# Antibody Fv design against a Ferrimicrobium acidiphilum heavy-metal-associated domain-containing protein

Target sequence: MIIIGKKTQSPRRLLSVAAHNGCGKRGQRIENREGWSLEVRSVELSAMDISCNHCKNTIENGITGIAGVSSVEVDIEAKRVTVVFDESQAKTDAVLAEMEELGYPAEVIAG

Starting Fv, with heavy and light chains each numbered sequentially: VH: QVQLQQSGPELVRPGASVKMSCKASGYTFTYYRMHWVKQRPGQALEWIGMIYPGNDKITLNQKFRGKATLNVDKSSNTAYMQLSSLTSEDSAVYYCARFTRRSSYWGQGTTLTVSS VL: DIQMTQSPASLSASVGETVTITCRASENIDDELTWYQQKQGKSPQLLVYNVDKLAEGVPSRFSGSGSGTQFSLKINSLQPEDFGGYFCQHHDLNSATFGGGTKLEVK

Predicted structure:
């Protein structure tokens, strides 16, 4: 039996400083000397089927598996998901497809 | 329109290996997991495993470890399954499928007959 | 691993009758239960998702119910096209599991 709360433990570091706005897009940061993300993107999604911690855990575990994703945060009450990823490896459409596959169809919030 | 087109029927001898294919169209291949399912005549569906083409992660049903090998070719949007050390128990229809919570798409099935 | 126990394995009924097929999960699967219909010689077709939601194009004579570990598919007023195979399924990011199936045959 598999109840996967097993998180990958690697993708934290480079982008841990990019968090915190809860909405809107974060502009890319330039730190070329460290290979620091020129194409890092933050997107906010609306997924109306989010209702509980199980939903949150499912989304976080699934989205973290997309190559290039460094963080995912689910706000259960707002029914929103914030995903930070390297645009050279991942695209917003890949994140939306994973949300659909997980059972939480989502839309990008403009603004 | 999503379509999964599987390779044709196979007739093989015990002890051999066989490789079958599933060509996907109508969607972005790397965004969704591809599943493989076995069904012997008159029997239930049996999940073999899945592969996520976006990161090449494979998850197999324990029963099929050592029996089934899953691969993808992203340039041709094609998933492959190889079955090894064939016995009569491997005679079945094999499906590829793409499951989401609200939809599912299945190939037409590949019939494998293992005959001594 | 989650086990899905489906019953009955076979069922004979006449057109116009109402039948119920059940599926039990070995542990709580919340609402992650799917029903498929499979006609002989064909690949499975999605019938019900999330326990009680009909897939597009599925007639309202089909209904799903249940929660947690116990689930049912009910077919009211059977039509000739309803005879065939029925399977429940659970799947998540780690696995998929099918019930043993129910063969619904015309009496």
């Amino acid at each position: 039996m598999i109840i996967i709360g097993k998180k990958t433990q690697s993708p934290r570091r480079l982008l841990s400083v990019a968090a915190h706005n809860g909405c809107g897009k974060r502009g890319q940061r330039i730190e070329n000397r460290e290979g620091w993300s020129l194409e890092v993107r933050s997107v906010e999604l609306s997924a109306m089927d989010i209702s509980c911690n199980h939903c949150k855990n499912t989304i976080e575990n699934g989205i973290t598996g997309i190559a290039g994703v460094s963080s995912v945060e689910v706000d259960i009450e707002a029914k929103r998901v914030t995903v930070v990823f390297d645009e050279s490896q991942a695209k917003t459409d890949a994140v939306l497809a994973e949300m659909e596959e997980l059972g939480y169809p989502a839309e990008v919030i403009a603004g | 329109q999503v379509q999964l087109q599987q390779s044709g029927p196979e007739l093989v001898r015990p002890g051999a290996s066989v490789k079958m294919s599933c060509k996907a169209s109508g969607y972005t291949f790397t965004y969704y997991r591809m599943h493989w399912v076995k069904q012997r005549p008159g029997q239930a569906l049996e999940w073999i495993g899945m592969i996520y083409p976006g990161n090449d992660k494979i998850t197999l049903n324990q029963k099929f470890r050592g029996k089934a090998t899953l691969n993808v070719d992203k340039s041709s949007n094609t998933a492959y399954m190889q079955l090894s050390s064939l016995t009569s128990e491997d005679s079945a229809v094999y499906y590829c499928a793409r499951f989401t919570r609200r939809s599912s798409y299945w190939g037409q099935g590949t019939t494998l007959t293992v005959s001594s | 691993d989650i086990q899905m126990t489906q019953s009955p394995a076979s069922l004979s009924a006449s057109v116009g009758e109402t039948v119920t097929i059940t599926c039990r999960a070995s542990e709580n699967i919340d609402d992650e239960l799917t029903w498929y219909q499979q006609k002989q010689g064909k690949s499975p077709q999605l019938l019900v998702y999330n326990v009680d939601k009909l897939a597009e194009g599925v007639p309202s004579r089909f209904s799903g119910s249940g929660s947690g570990t116990q689930f049912s598919l009910k077919i009211n007023s059977l039509q000739p096209e309803d005879f065939g195979g029925y399977f429940c399924q659970h799947h998540d990011l780690n696995s998929a599991t099918f019930g043993g199936g129910t063969k619904l045959e015309v009496k």

All structures and binding effects described here are computed, not measured.

## Heavy-chain loops and their light-chain neighbors

The first round combines heavy Asn55→Leu / heavy Arg98→Gln / light Leu93→Arg. Heavy Asn55 hydrogen-bonds to the backbone of target Gly65, heavy Arg98 grazes target Glu100, and light Leu93 rests against target Leu102. Computed binding drops sharply, and the starting design remains the current lead. No reliable pose emerges. Losing a hydrogen bond and placing a charge at a hydrophobic contact could both hurt, but their effects cannot be separated.

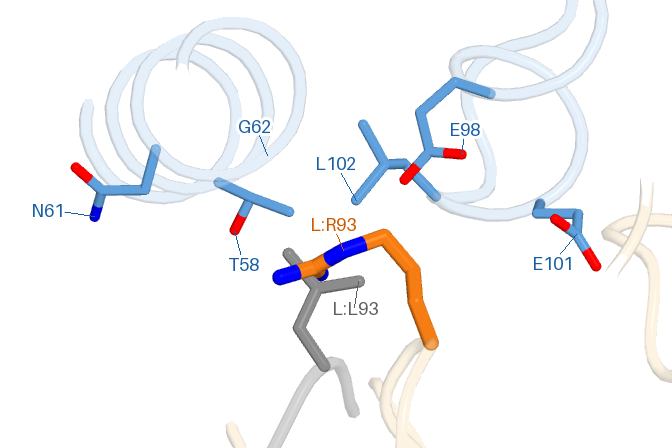
Light Leu93→Arg near target Asn61, Gly62 and Leu102, with the old side chain gray, the new one orange and target residues blue. Dashes in these pictures mark polar contacts in a single prediction; the text goes by what most predictions agree on, which may be fewer bonds.

Next comes heavy Tyr32→Arg / heavy Thr100→Tyr / light Asn94→Ser. Heavy Tyr32 lies against target Ala97, Glu100 and Glu101, hydrogen-bonding to Glu100. Heavy Thr100 touches target Glu101, while light Asn94 has no stable contact. The modelled interface deteriorates, and the set is dropped. Arg32 forms salt bridges with both glutamates, Tyr100 packs against target Glu100 instead of Glu101, and Ser94 stays unengaged. The bulky ring at heavy 100 may outweigh the new charge pairing.

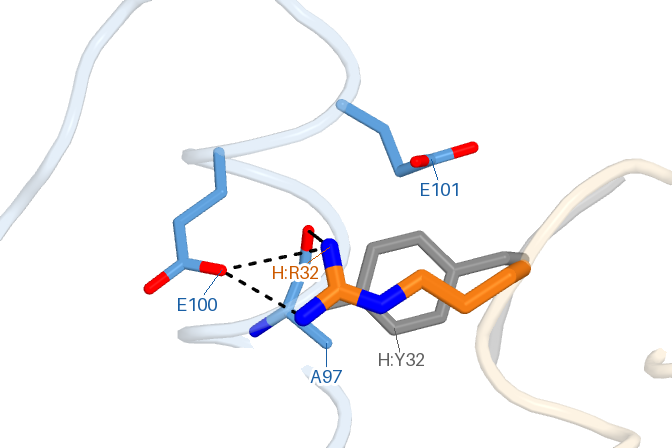
Heavy Tyr32→Arg with target Ala97, Glu100 and Glu101.

Heavy Thr100→Gln alone then lengthens the residue that sits against target Glu101. The result is a predicted loss. Gln100 only skims the two target glutamates, and although light Leu93 picks up contact with Glu101, heavy Tyr32 loses its hydrogen bond to Glu100 and heavy Arg33 its backbone hydrogen bond with Glu101. A longer side chain here seems to unsettle its neighbors.

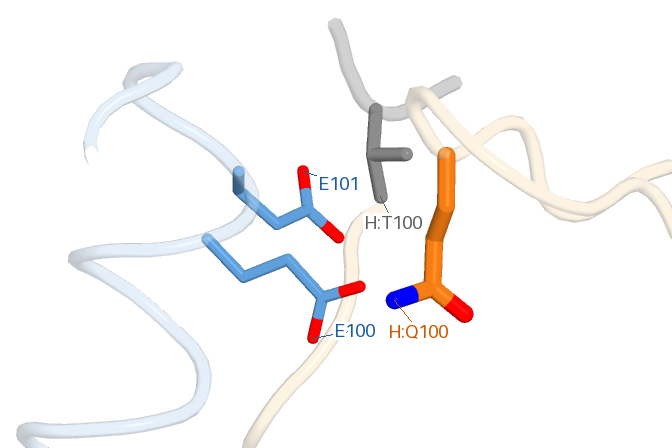
Heavy Thr100→Gln beside target Glu100 and Glu101.

The following round makes heavy Tyr32→Arg / heavy Arg101→Gln / light Asp30→Tyr. Heavy Tyr32 still faces the glutamate pair, heavy Arg101 packs against target Gly103, and light Asp30 brushes target His54. Computed binding goes up, and this becomes the current lead. Arg32 bridges to target Glu100 and Glu101 and hydrogen-bonds to the Ala97 backbone. Gln101 keeps the Gly103 contact, and Tyr30 settles against His54. A cation suits this acidic helix, though any of the mutations may contribute.

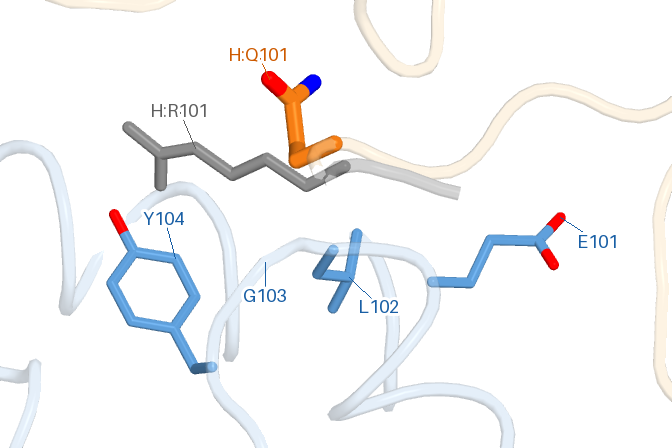
Heavy Arg101→Gln with target Glu101, Leu102, Gly103 and Tyr104.

## The CDR3 loops and the helical face

Heavy Phe99→Leu / light His91→Lys / light Asn94→Tyr alters peripheral residues: heavy Phe99 hardly reaches target Glu101, and neither light residue holds a steady contact. The modelled interaction gets stronger, so all three join the current lead. Leu99 remains marginal, Lys91 stays unengaged, and Tyr94 just reaches target Asn61. Elsewhere, heavy Gln101 gains a main-chain hydrogen bond with target Glu101, heavy Arg102 packs against Gly103, and light Leu93 against Gly62. The benefit is probably indirect, through better seating of the loops.

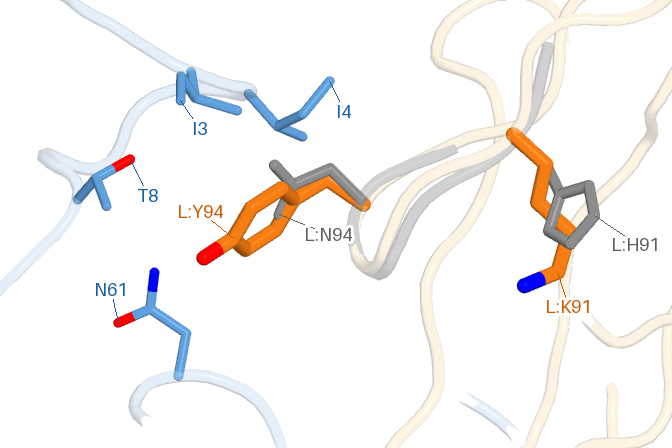
Light Asn94→Tyr / light His91→Lys with target Ile3, Ile4, Thr8 and Asn61, the old binder overlaid on the new pose.

In heavy Tyr31→Phe / heavy Arg32→Asp / light Tyr30→Glu, the outgoing heavy Tyr31 covers target Asp93, Ala94 and Ala97, heavy Arg32 pairs with Glu100 and Glu101, and light Tyr30 leans on His54. A large predicted loss follows, leaving the current lead in place. The complex has no dependable pose. Repulsion between Asp32 and the target glutamates is a plausible cause, although it is not tested alone.

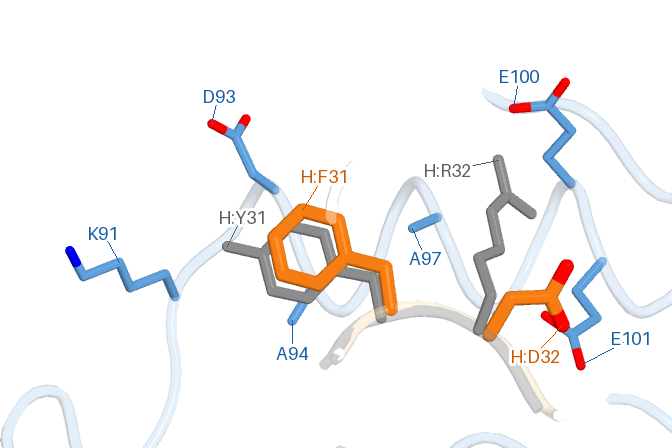
Heavy Tyr31→Phe / heavy Arg32→Asp, laid onto the earlier pose, near target Asp93, Ala97, Glu100 and Glu101.

Another round applies heavy Tyr31→Arg / light Tyr30→Phe / light Leu93→Phe. The tyrosines hold the contacts just described, and light Leu93 now nestles among target Asn61, Gly62 and Leu102. The modelled interface deteriorates badly. Arg31 keeps its packing and adds a salt bridge to target Asp93, and Phe30 still meets His54, but Phe93 loses Asn61. Heavy Asn55 and Gln101 also lose their hydrogen bonds to the target backbone. One reading is that the larger residue at light 93 pries the surfaces apart.

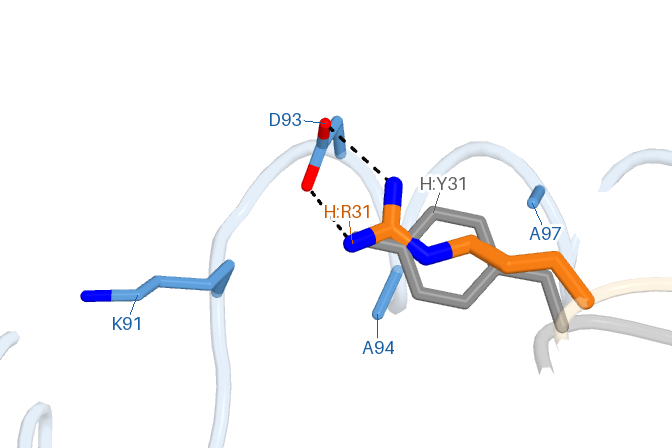
Heavy Tyr31→Arg with target Lys91, Asp93, Ala94 and Ala97.

Heavy Thr100→Asp puts an acid where threonine packs against target Glu101. Computed binding goes up, and the mutation enters the current lead. Asp100 keeps the packing despite the nearby like charge, while heavy Arg32 trades its salt bridge with Glu101 for simple packing. These contacts do not explain the gain, though aspartate is short, like threonine and unlike the earlier replacements.

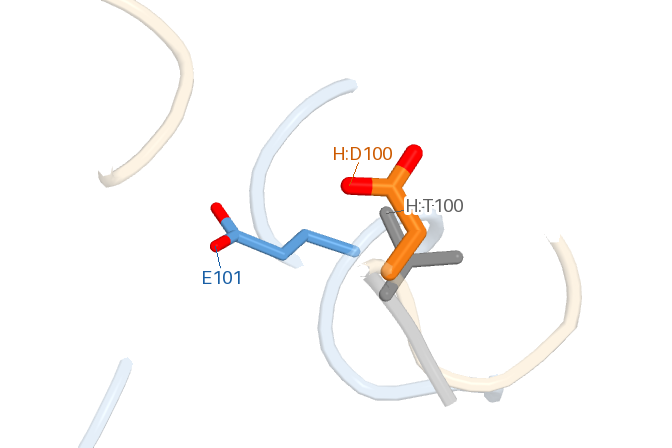
Heavy Thr100→Asp next to target Glu101.

Heavy Asp100→Lys / heavy Arg102→Asp / light Tyr94→Asn follows. Heavy Asp100 lies against target Glu101. Heavy Arg102 forms a salt bridge with target Asp49, hydrogen-bonds to the Gly103 backbone and packs against Gly103 and Pro105. Light Tyr94 now hydrogen-bonds to target Asn61. The modelled interaction gets weaker, and the set is not kept. Lys100 pairs with target Glu100 and heavy Arg32 regains its bridge to Glu101, but Asp102 and Asn94 disengage, heavy Gln101 loses its main-chain bond, and light Leu93 leaves Gly62. The added charge pairs apparently cannot repay those losses.

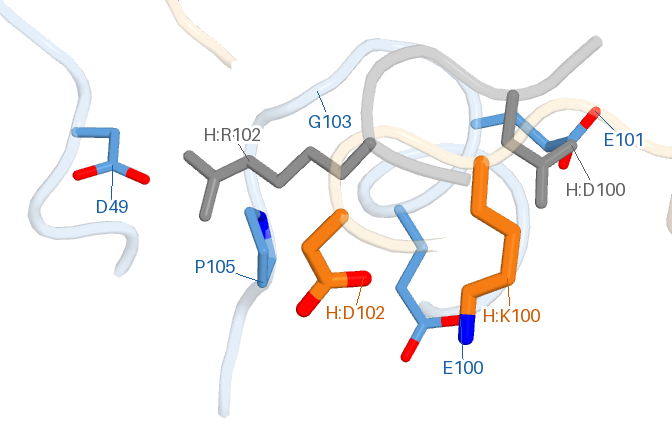
Heavy Arg102→Asp / heavy Asp100→Lys with target Asp49, Glu100, Glu101, Gly103 and Pro105.

## CDR1 of both chains and nearby contacts

Light Glu32→Arg reverses the charge of a residue that packs against and hydrogen-bonds to target His54. Computed binding is essentially unchanged, so the current lead keeps glutamate. Arg32 turns to target Tyr104, hydrogen-bonding to it and to the Leu102 backbone. One set of polar contacts seems to substitute for the other.

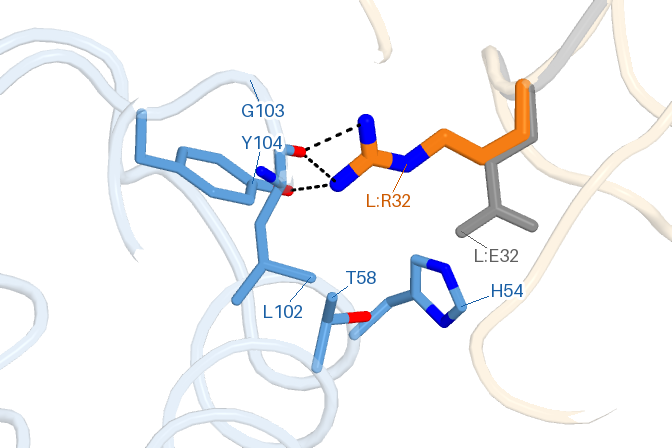
Light Glu32→Arg among target His54, Leu102 and Tyr104.

Heavy Arg33→Val replaces a residue that forms salt bridges with target Glu98 and Glu101 and also makes a backbone hydrogen bond with Glu101. The predicted loss is large, and no trustworthy pose remains. Because the mutation stands alone, it marks Arg33 as an anchor, probably because a short, neutral side chain cannot reach or balance the acids.

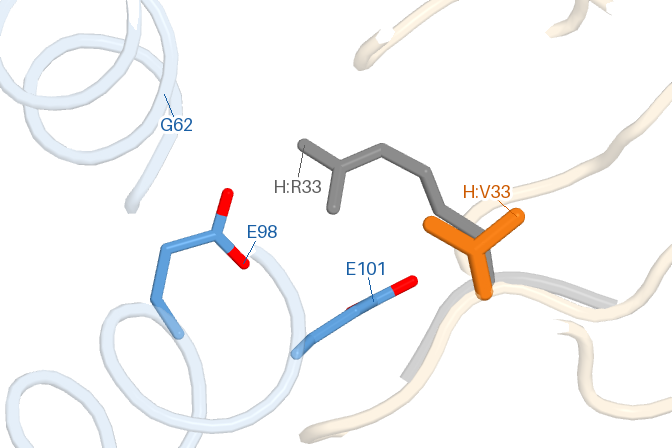
Heavy Arg33→Val, laid onto the earlier pose, near target Glu98 and Glu101.

Heavy Arg33→Thr / light Tyr30→Trp / light Leu93→His changes that anchor along with the residues packed against target His54 and Leu102, respectively. Computed binding falls steeply, again without a settled pose. Threonine shares valine's lack of reach and charge, so losing Arg33 could be explanation enough, and little can be inferred about the light-chain mutations.

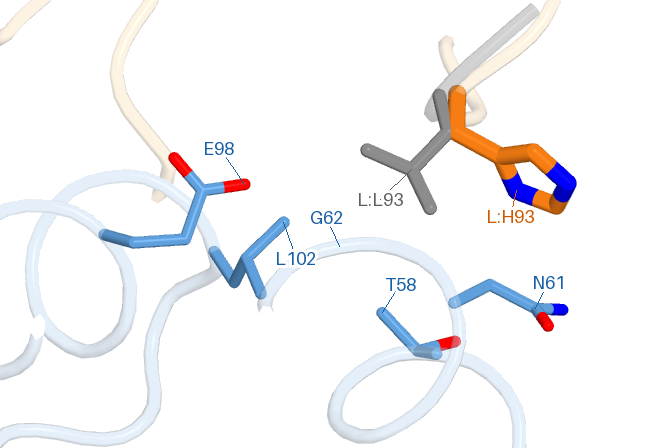
Light Leu93→His, laid onto the earlier pose, near target Asn61, Gly62 and Leu102.

The next combination is heavy Tyr31→Phe / heavy Tyr52→Glu / light Tyr94→Trp. Heavy Tyr31 covers target Asp93, Ala94 and Ala97, heavy Tyr52 grazes Gly65, Ile66 and Glu98, and light Tyr94 bonds to Asn61. The modelled interaction gets much weaker, and the current lead stands. The pose shifts: Phe31 retains its packing, Glu52 finds no stable partner, and Trp94 only brushes Asn61. A new acid near target Glu98 may be responsible, but it is not isolated.

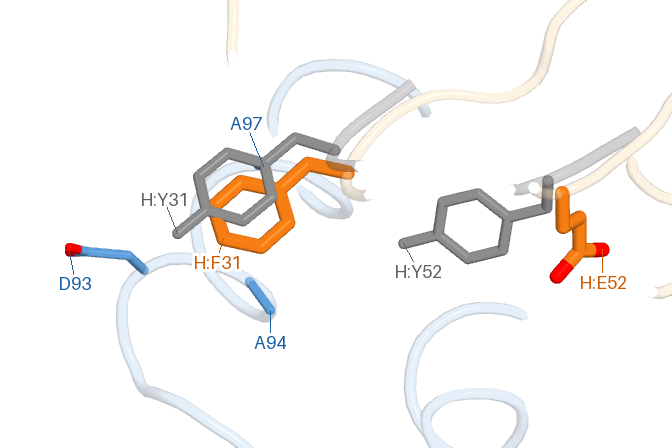
Heavy Tyr31→Phe / heavy Tyr52→Glu, the old binder overlaid on the new pose, with target Asp93, Ala94 and Ala97.

Light Tyr30→Gln removes the ring resting on target His54. The modelled interface holds level, and tyrosine stays. Gln30 packs against the same histidine, suggesting that this contact does not need an aromatic residue.

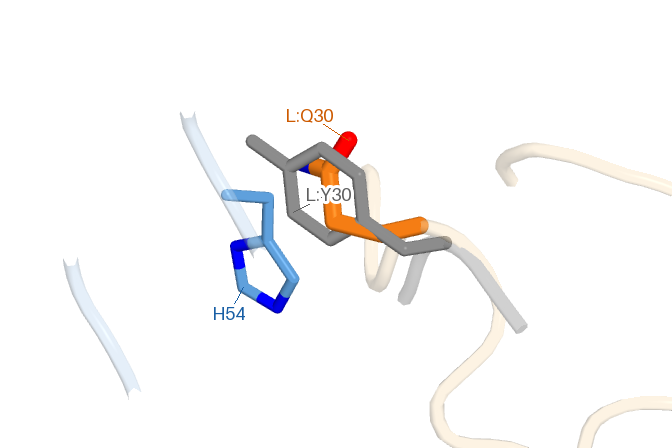
Light Tyr30→Gln against target His54.

## Around target Gly103 and Asn61

Heavy Arg102→Ile / light Glu32→Trp / light Tyr94→Phe swaps out the partners of target Asp49, His54 and Asn61, respectively. Computed binding goes down, and the set is discarded. Ile102 barely reaches target Gly103 and Pro105, Trp32 packs against His54 and Thr58 without hydrogen bonding, and Phe94 loses steady contact. Both replacements of heavy Arg102 accompany predicted losses, suggesting that its reach and charge matter, though neither is tested alone.

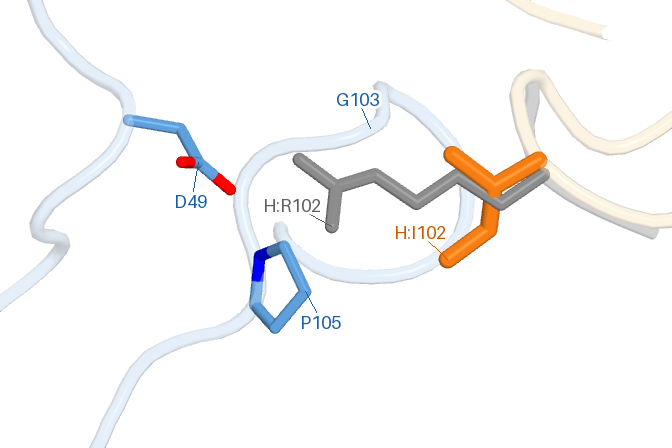
Heavy Arg102→Ile with target Asp49, Gly103 and Pro105.

Heavy Gln101→Thr shortens a residue that packs against target Leu102 and Gly103 and bonds main chain to main chain with Glu101. There is no appreciable predicted change, so glutamine is retained. Thr101 keeps those contacts and adds hydrogen bonds to the backbone of the same target residues, while light Leu93 reaches Thr58. The new bonds may merely replace bonds to water.

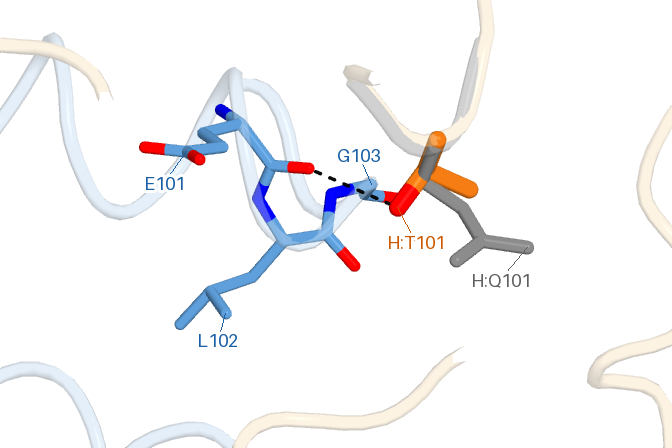
Heavy Gln101→Thr with target Glu101, Leu102 and Gly103.

Light Tyr94→Phe, now by itself, removes the hydroxyl from the residue bonded to target Asn61. Computed binding stays about the same, and the current lead is unchanged. Phe94 only grazes Asn61, so that hydrogen bond appears dispensable, and the loss in the earlier combination more likely comes from heavy 102 or light 32.

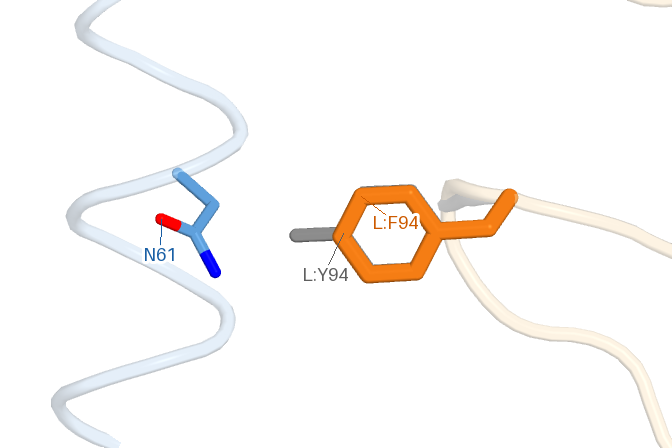
Light Tyr94→Phe beside target Asn61.

## The complete interface

The best design overall carries heavy Tyr32→Arg / Phe99→Leu / Thr100→Asp / Arg101→Gln and light Asp30→Tyr / His91→Lys / Asn94→Tyr. It shows a large predicted gain over the start, with a confidently modelled interface.

Final sequence: VH: QVQLQQSGPELVRPGASVKMSCKASGYTFTYRRMHWVKQRPGQALEWIGMIYPGNDKITLNQKFRGKATLNVDKSSNTAYMQLSSLTSEDSAVYYCARLDQRSSYWGQGTTLTVSS VL: DIQMTQSPASLSASVGETVTITCRASENIYDELTWYQQKQGKSPQLLVYNVDKLAEGVPSRFSGSGSGTQFSLKINSLQPEDFGGYFCQHKDLYSATFGGGTKLEVK

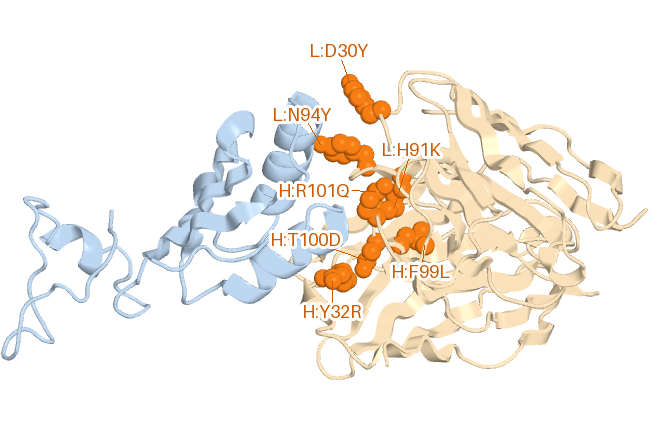
The whole final complex, with the target pale blue, the binder pale orange and side chains that differ from the start as orange spheres.

The predictions favor arginines facing the target's acidic helix, most clearly heavy Arg33 against Glu98 and Glu101, with heavy Arg32 alongside. Heavy Arg102 appears useful for reaching target Asp49 and the Gly103 loop. Heavy 100 does best with a short side chain, aspartate above all, and heavy 101 accepts polar glutamine or threonine. Heavy Tyr31, heavy Asn55 and light Leu93 are worth keeping, although their replacements appear only in combinations. The light-chain edge is more permissive, accepting tyrosine or glutamine at 30, glutamate or arginine at 32, and tyrosine or phenylalanine at 94.

The predictions argue against short, neutral residues at heavy 33 and long ones at heavy 100, and less certainly against acids at heavy 32, 52 or 102 and rings or charge at light 93. An extra salt bridge or hydrogen bond does not guarantee a predicted gain, especially when existing bonds to the target backbone are lost.